# A minibinder on the strands of a DUF6950 domain

The surface this binder covers is a patch of β-strands, edged by loops and a short helical turn, on a DUF6950 domain-containing protein from Rhodobacterales. It offers proline rings, small nonpolar side chains and exposed backbone, with a few charged residues among them. The structures and binding effects described here all come from computation, and none is an experimental finding.

Target sequence: MGGLTRLPDWQARLHAWLGQIDGRPVRPGRHDCCLFGASAVEAQTGVDLAAPWRGRYTTMAGGRRVLRKAGYADHIALMAAHLPEVHPAYACEGDLAVVPTPEGPAVGVFQGSAIYVLTETGKLGLAPAEAGMTFFKVG

Starting binder, 94 residues: SRERRREIVREALMKLFKLRRLKSPEEKERVKEEVVSLMGQLLEPEEERKFRRALDRLVAQGGSFSTLEIYELIAYALSGRGLRSSGRRYRFAQ

Here is the predicted structure of the unmutated complex.
């Protein structure tokens, strides 16, 4: 089975969510770079792939431990387990994209010309689309 | 090629993340030149000179520059039109 099914108003939901969270302080386990991809999927589909772990850790190291215990190497592996990979040439707005960060690869949201990334301050960054390593189809 | 372009951009980003951590002035200068050389493969000579000046200013501002500033530096160099004011752009880019 391919990815999930987007809601009829998924674009509006995604854009509203991005506007809502931009600048929100990072809080491990509630709003962090490892939950960002799952939250973007939830905005588009209504499905929270991170529901079992949301609120279950208070440090990023704790979050990694919780995921490893569940059989996932990291949050990227969690996305890969639930979403099909798509070639960069066929990725569209709302799909997920893995990008380099100083702390290692992180999941962002592809918007066509750039990739939204949650930074450590809570501000959204726009990574160049060329930085995308792996893309996951959401809908 | 598009794949070569992506490889160059990712390599430049990784070197910029490294540059932020370096202490030695000699190593900093070497890595700066490597970044400019990589980006120069994608940029016209005038664009490369502008990129070098922007990179020099970023490094000179006290050694602490953010991941957001690194992304903006690369994106601005590549787009020619995008991200000149990254804060406004990415909030409304759809």
């Amino acid at each position: 089975m391919g990815g999930l099914t987007r809601l009829p108003d998924w674009q509006a939901r995604l854009h509203a969510w991005l506007g809502q969270i931009d600048g929100r302080p990072v809080r491990p386990g509630r709003h962090d770079c490892c939950l960002f991809g799952a939250s973007a999927v939830e905005a588009q589909t209504g499905v929270d792939l991170a529901a079992p772990w949301r609120g279950r850790y208070t440090t990023m190291a704790g979050g990694r431990r919780v995921l490893r215990k569940a059989g996932y190497a990291d949050h990227i592996a969690l996305m890969a387990a639930h979403l099909p990979e798509v070639h960069p040439a066929y990725a569209c707005e709302g799909d997920l994209a893995v990008v380099p960060t100083p702390e290692g690869p992180a999941v962002g949201v592809f918007q066509g010309s750039a990739i939204y990334v949650l930074t450590e301050t809570g501000k959204l960054g726009l990574a160049p689309a060329e930085a995308g390593m792996t893309f996951f189809k959401v809908g | 090629s598009r794949e070569r372009r992506r490889e160059i951009v990712r390599e430049a980003l990784m070197k910029l993340f490294k540059l932020r951590r370096l202490k030695s002035p000699e190593e900093k200068e070497r890595v700066k030149e490597e970044v400019v050389s990589l980006m120069g493969q994608l940029l016209e000579p005038e664009e490369e000179r502008k990129f070098r000046r922007a990179l020099d200013r970023l490094v000179a501002q006290g050694g602490s520059f953010s991941t957001l500033e690194i992304y903006e530096l690369i994106a601005y160099a590549l787009s020619g039109r995008g991200l000149r004011s990254s804060g406004r752009r990415y909030r409304f880019a759809q």

The binder meets the target mainly through helices 1 and 4. Helix 1 runs past the target's Glu130, Ala131 and Pro100 to Pro102, while helix 4 lies along the strand from Gly125 to Pro128. Every mutation is made in the binder, and each variant is compared with its parent, the best design up to that point.

## Helix 4 along the strands

The first variant has arginine in place of Glu7, tryptophan in place of Tyr71 and aspartate in place of Ala93. Glu7 has no steady target contact, and Ala93 only grazes the target's Tyr116. Tyr71 hydrogen-bonds to the backbone of target Pro100 and rests against Leu126, Ala127 and Pro128. The prediction: a much worse binder.

Trp71 lies against target Thr101, Val117, Ala127 and Pro128, but the hydrogen bond is gone. The binder shifts, and its Arg10 loses contact with target Pro100 and the Gly132 backbone. A larger ring without tyrosine's hydroxyl is a plausible cause, although the other mutations may contribute.

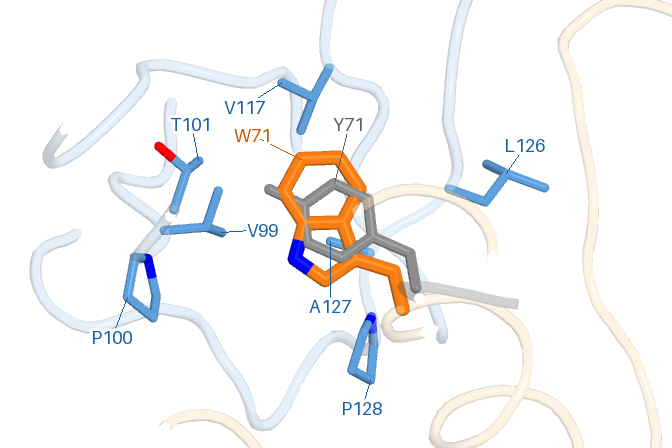
Tryptophan in place of Tyr71 near target Pro100, Thr101, Val117 and Pro128, with the old side chain gray, the new one orange and target residues blue. Throughout, dashed lines are the polar contacts of just the one model drawn; only those that persist from model to model count as bonds in the text.

Next come isoleucine in place of Arg20, methionine in place of Tyr71 and asparagine in place of Gln94. Arg20 leans on target Pro102, Tyr71 bridges Pro100 and the strand, and Gln94 brushes His15. This variant is predicted to bind the target far worse.

Met71 touches target Thr101 and Ala127, while Ile20 and Asn94 find no steady partner. The binder moves and its Glu72 forms a backbone hydrogen bond with target Leu126, but Arg10 and Phe17 both leave target Pro100. Both variants lacking Tyr71 lose its hydrogen bond and shift, which suggests an anchoring role, though neither isolates it.

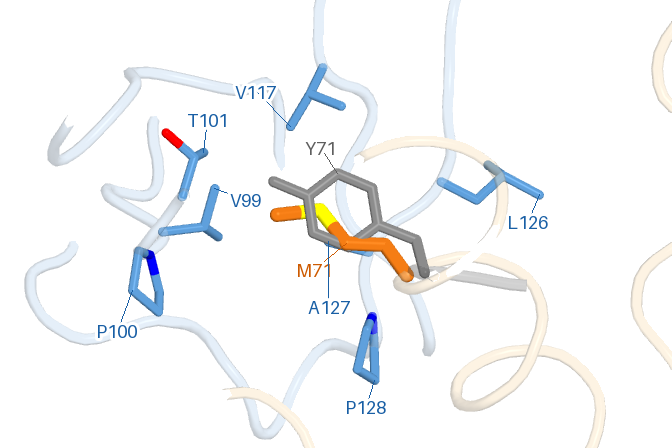
Methionine in place of Tyr71, shown with target Pro100, Thr101, Ala127 and Pro128.

Farther along helix 4, tyrosine goes in place of Leu78, which sits against target Glu130. The computed result is a loss of binding relative to the parent. Tyr78 hardly reaches Glu130, the binder shifts, and its Tyr71 comes off target Pro128. The long, rigid ring probably fits this spot less well than leucine.

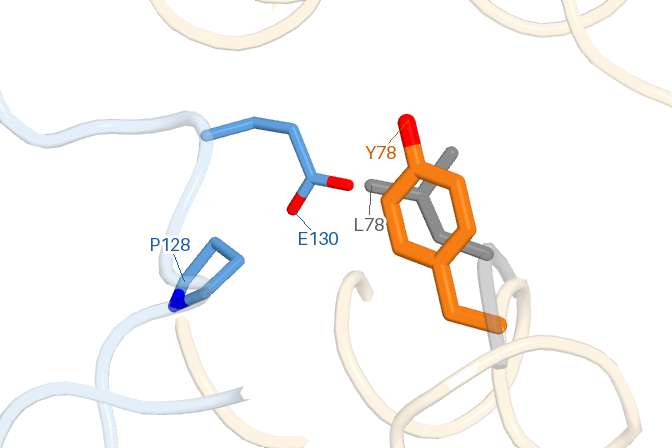
Tyrosine in place of Leu78 beside target Pro128 and Glu130.

## The helical turn and the binder's tail

Arg5, early in helix 1, lies against target Glu130 and forms a salt bridge with it. If glycine were put in place of Arg5, binding would probably be about the same. Gly5 makes no steady contact, while the binder's Val9 gains one with target Ala131. The salt bridge seems to be worth little, as is common where water competes for both charges.

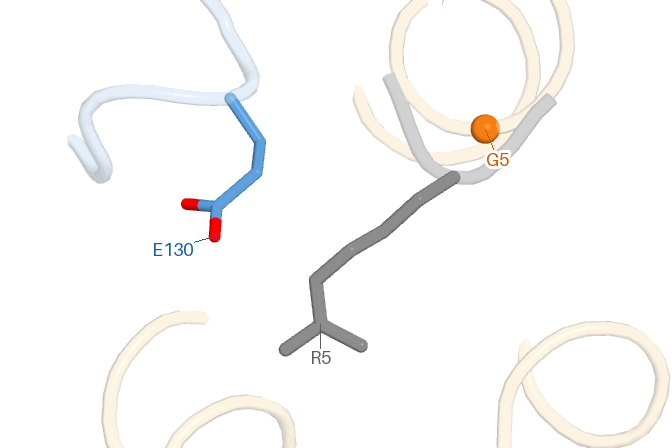
Glycine in place of Arg5, with target Glu130.

In the binder's tail, Arg91 has no lasting contact with the target. Histidine in place of Arg91: no predicted change in binding. His91 only skims target Tyr116, apparently too lightly to matter.

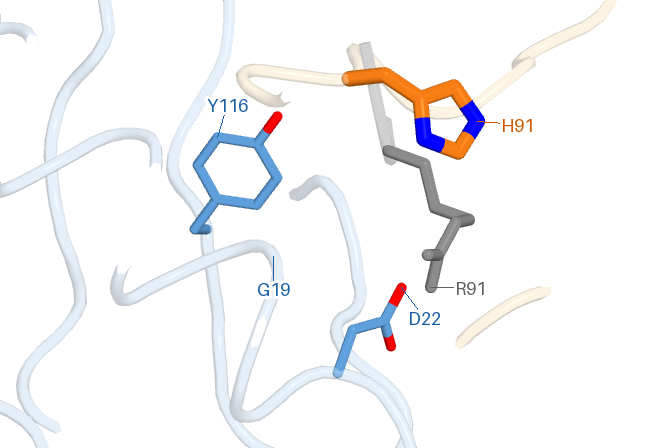
Histidine in place of Arg91, with target Gly19, Asp22 and Tyr116.

Asparagine in place of Leu78 puts a small polar group where leucine meets target Glu130. This variant is expected to bind the target worse. Asn78 does hydrogen-bond to Glu130, but an amide must give up bonds to water to do so, and the net gain may not repay the lost nonpolar packing.

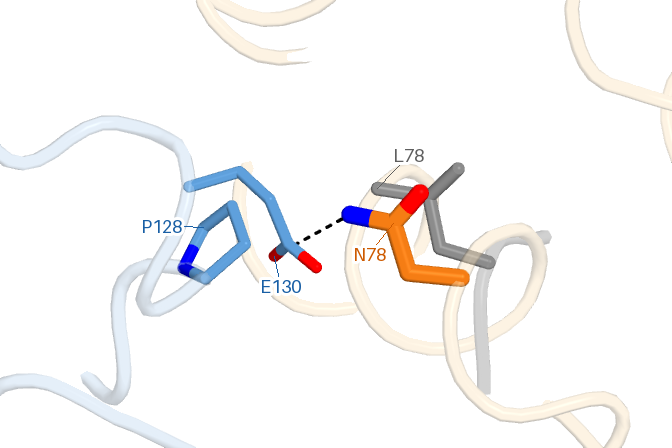
Asparagine in place of Leu78 beside target Pro128 and Glu130.

Back in the tail, valine goes in place of Ala93, which just brushes target Tyr116. Modelled binding is level with the parent's. Val93 has no steady contact, so its extra nonpolar surface presumably goes unused.

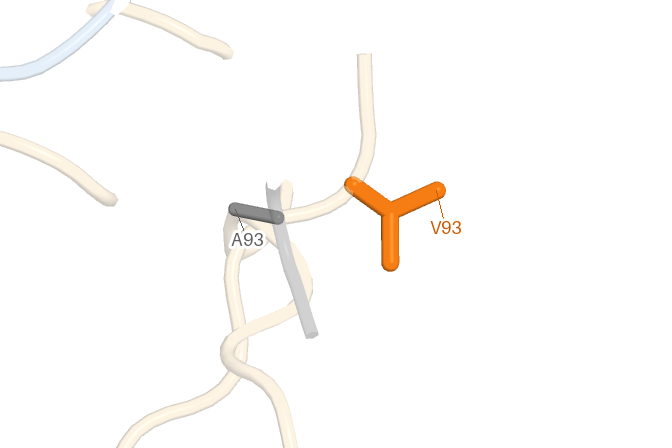
Valine in place of Ala93, with the old binder laid onto the new pose and no target residue close enough to draw.

Leu13, in helix 1, rests on target Ala131. If lysine were put in place of Leu13, binding would probably be severely compromised. No reliable bound arrangement emerges, so there are no new contacts to inspect. Alanine's methyl group offers nothing to offset a charge, and lysine might also disturb the binder's own packing.

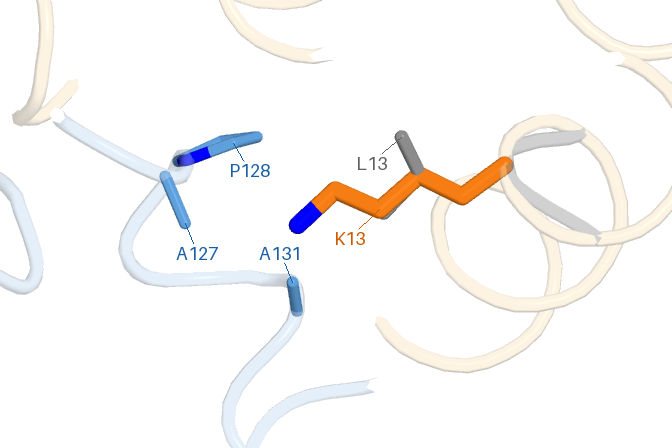
Lysine in place of Leu13, laid onto the parent's pose near target Ala127, Pro128 and Ala131.

## The end of helix 4 and the face of helix 1

Gly80, in helix 4, makes no steady contact with the target. Methionine in place of Gly80: a better binder, by prediction. The binder settles into a shifted position, yet Met80 has no steady contact either, so the contacts do not explain the gain. Methionine favors a helix more than glycine does and may steady this one. The variant becomes the parent.

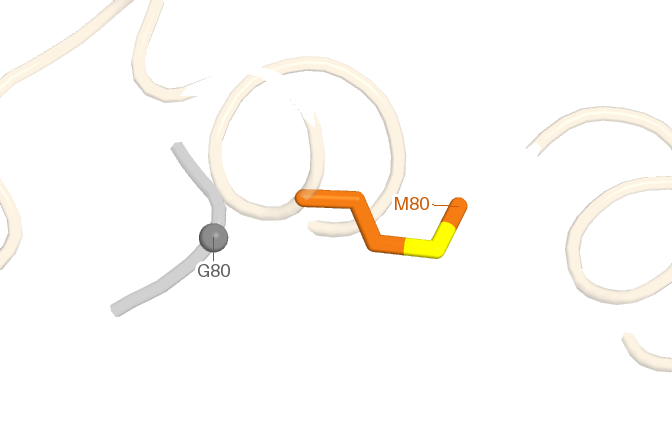
Methionine in place of Gly80, with no target residue near enough to draw.

The next mutation is serine in place of Arg6, whose long side chain lies against target Pro88 and Glu130. This variant is predicted to bind the target better. Ser6 hydrogen-bonds to the backbone of Glu130, and the binder's Arg5 loses its salt bridge. A short polar side chain may suit this close approach because it makes its bond with little flexibility to give up. Ser6 joins Met80 in the parent.

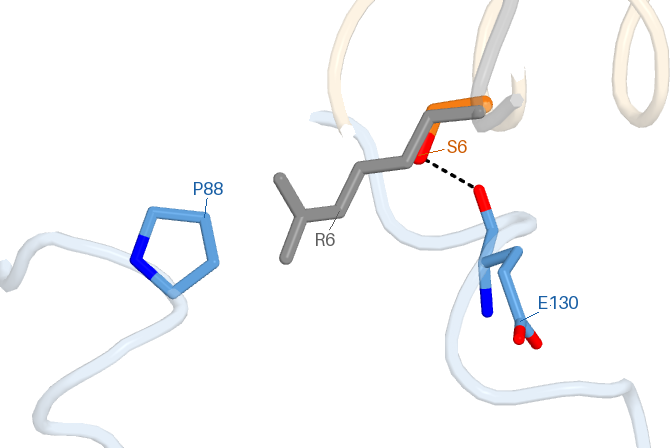
Serine in place of Arg6, with target Pro88 and Glu130.

One variant combines glutamate in place of Arg10, lysine in place of Leu13 and leucine in place of Phe17. Arg10 stretches across target Pro100, Ala131 and Met133 and hydrogen-bonds to the Gly132 backbone. Leu13 now only grazes Ala131, and Phe17 covers Pro100, Thr101 and Pro102. The computed result is a large loss of binding relative to the parent.

The binder cannot be placed with confidence. Glutamate lacks arginine's hydrogen-bond donors, and leucine offers no flat ring to the prolines. However, Lys13 alone had a similar effect earlier, so the cost of the other two mutations is unknown.

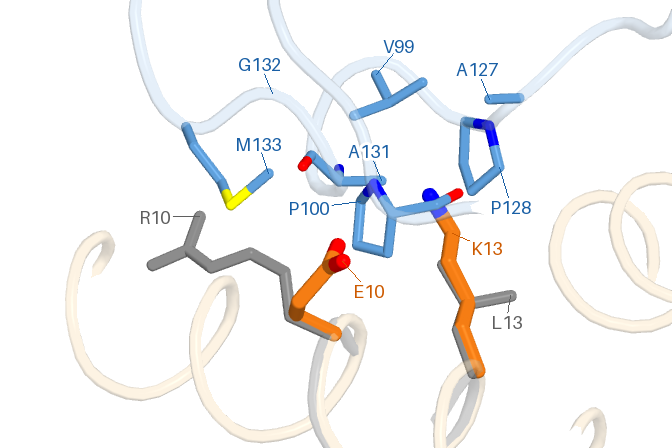
Glutamate in place of Arg10 and lysine in place of Leu13, laid onto the parent's pose near target Pro100, Ala131, Gly132 and Met133.

Another has histidine in place of Arg5, histidine in place of Met14 and tyrosine in place of Phe17. Arg5 touches target Glu130, Met14 brushes Pro100, and Phe17 spans Pro100 to Pro102. With these mutations, binding would probably be much weaker.

Neither histidine holds a steady contact. Tyr17 keeps the ring's packing and hydrogen-bonds to the backbone of target Pro100, while the binder's Tyr71 loses that same bond. Binder Val9 and Thr67 also let go of target Ala131 and Pro102, although Arg10 gains a bond to the Glu130 backbone. The tyrosines may compete for one acceptor, but the histidines cannot be ruled out.

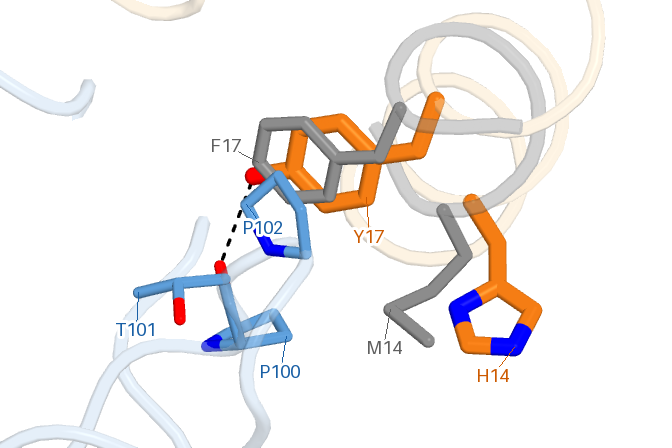
Tyrosine in place of Phe17 and histidine in place of Met14, with target Pro100, Thr101 and Pro102.

## The flanks near Glu120 and Glu130

Ser64, in a binder loop, has no steady target partner. Glycine in place of Ser64: essentially no change in predicted binding. Gly64 also stays clear of the target, and the loop seems to tolerate the added flexibility.

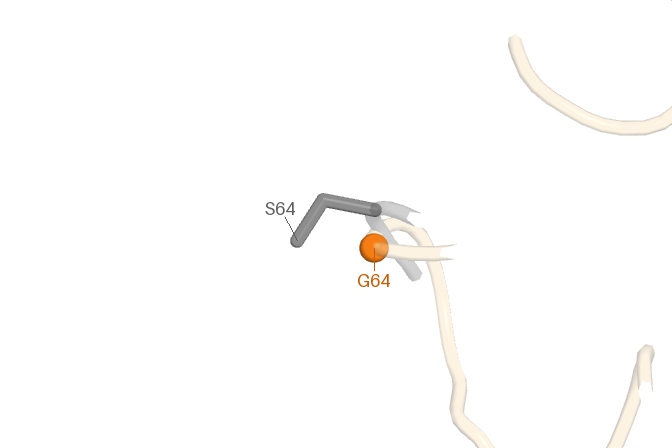
Glycine in place of Ser64, with no target residue within drawing distance.

The next variant has isoleucine in place of Val35, glutamate in place of Leu68 and valine in place of Ile74. Val35, in helix 2, is away from the interface. In this parent, Leu68 touches target Thr119, Lys123 and Gly125, and Ile74 rests on Pro128. The variant is expected to bind the target better.

Ile35 remains out of contact, Val74 keeps target Pro128, and Glu68 lies against Thr119 and Lys123. The binder's Thr67 gains a hydrogen bond to target Glu120. A carboxylate may suit the neighborhood of Lys123, although no salt bridge appears, and the gain cannot be assigned to any one mutation. All three pass into the parent.

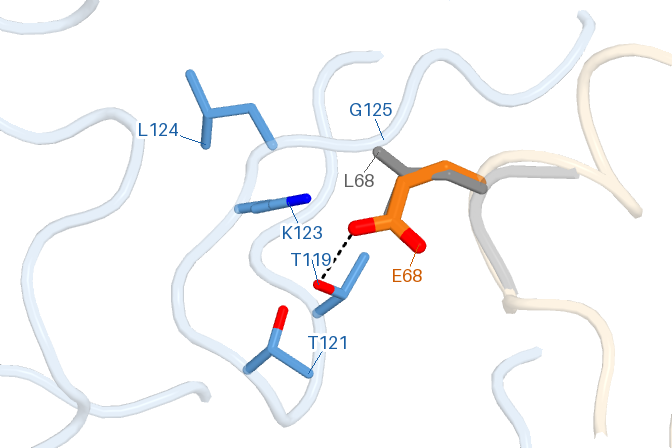
Glutamate in place of Leu68, with target Thr119, Lys123 and Gly125.

Alanine then goes in place of Arg20, which by now forms a salt bridge with target Glu120. The modelled result is binding on a par with the parent's. Ala20 makes no steady contact, so this salt bridge also appears dispensable. The parent keeps its arginine.

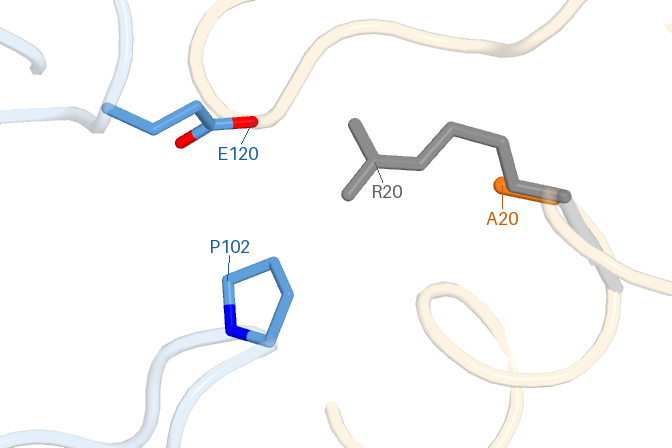
Alanine in place of Arg20, with target Pro102 and Glu120.

Leu78 now touches both Pro128 and Glu130 of the target. If tyrosine were put in place of Leu78 in this parent, binding would probably be compromised. Tyr78 keeps both contacts, but the binder's Arg5 comes away from Glu130. With the earlier tyrosine and asparagine variants, this suggests a preference for leucine's size and nonpolar character together.

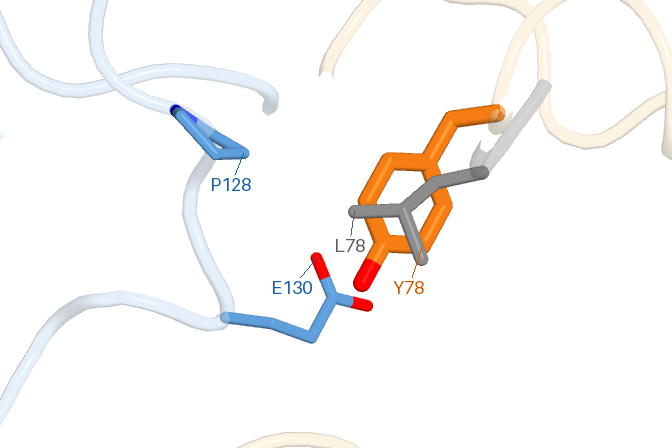
Tyrosine in place of Leu78 in the current parent, with target Pro128 and Glu130.

Arg5 still lies against target Glu130, without a salt bridge. Glutamine in place of Arg5: about the same predicted binding. Gln5 has no steady contact, which agrees with the glycine variant in suggesting that this position contributes little.

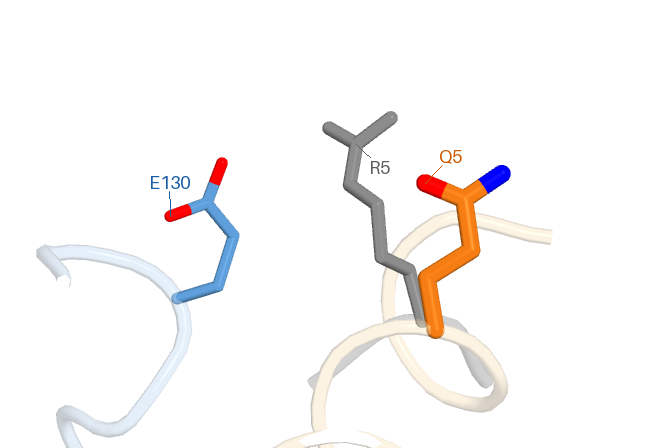
Glutamine in place of Arg5, with target Glu130.

## The interface as a whole

The best design carries Ser6, Ile35, Glu68, Val74 and Met80. It is predicted to bind far better than the starting binder, and its interface is modelled with confidence.

Final binder: SRERRSEIVREALMKLFKLRRLKSPEEKERVKEEIVSLMGQLLEPEEERKFRRALDRLVAQGGSFSTEEIYELVAYALSMRGLRSSGRRYRFAQ

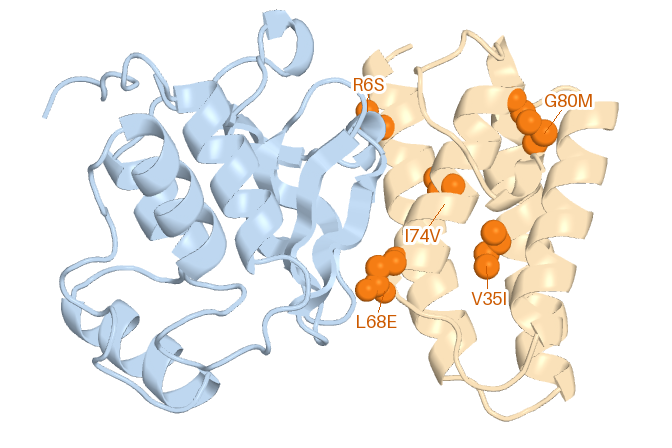
The final complex, with the target pale blue, the binder pale orange and side chains that differ from the start as orange spheres.

The predictions favor a binder that packs against the target's prolines and hydrogen-bonds to its exposed backbone. Binder Tyr71 does both, bonding to target Pro100 while lying on Val117 and the strand from Gly125 to Pro128. Phe17 covers target Pro100 to Pro102 with an aromatic ring, and Arg10 reaches the Gly132 backbone. Variants replacing these residues all fare far worse, though always with other mutations present.

Single mutations support a small polar serine at binder position 6, leucine at 78 and methionine over glycine at 80. Glutamate at 68 and valine at 74 are favored as part of a group with Ile35. The salt bridges from Arg5 and Arg20 appear optional, and the single changes at 64, 91 and 93 make little difference. The predictions argue against lysine at 13, against tyrosine or asparagine at 78 and, more tentatively, against anything that displaces Tyr71 from the backbone of target Pro100.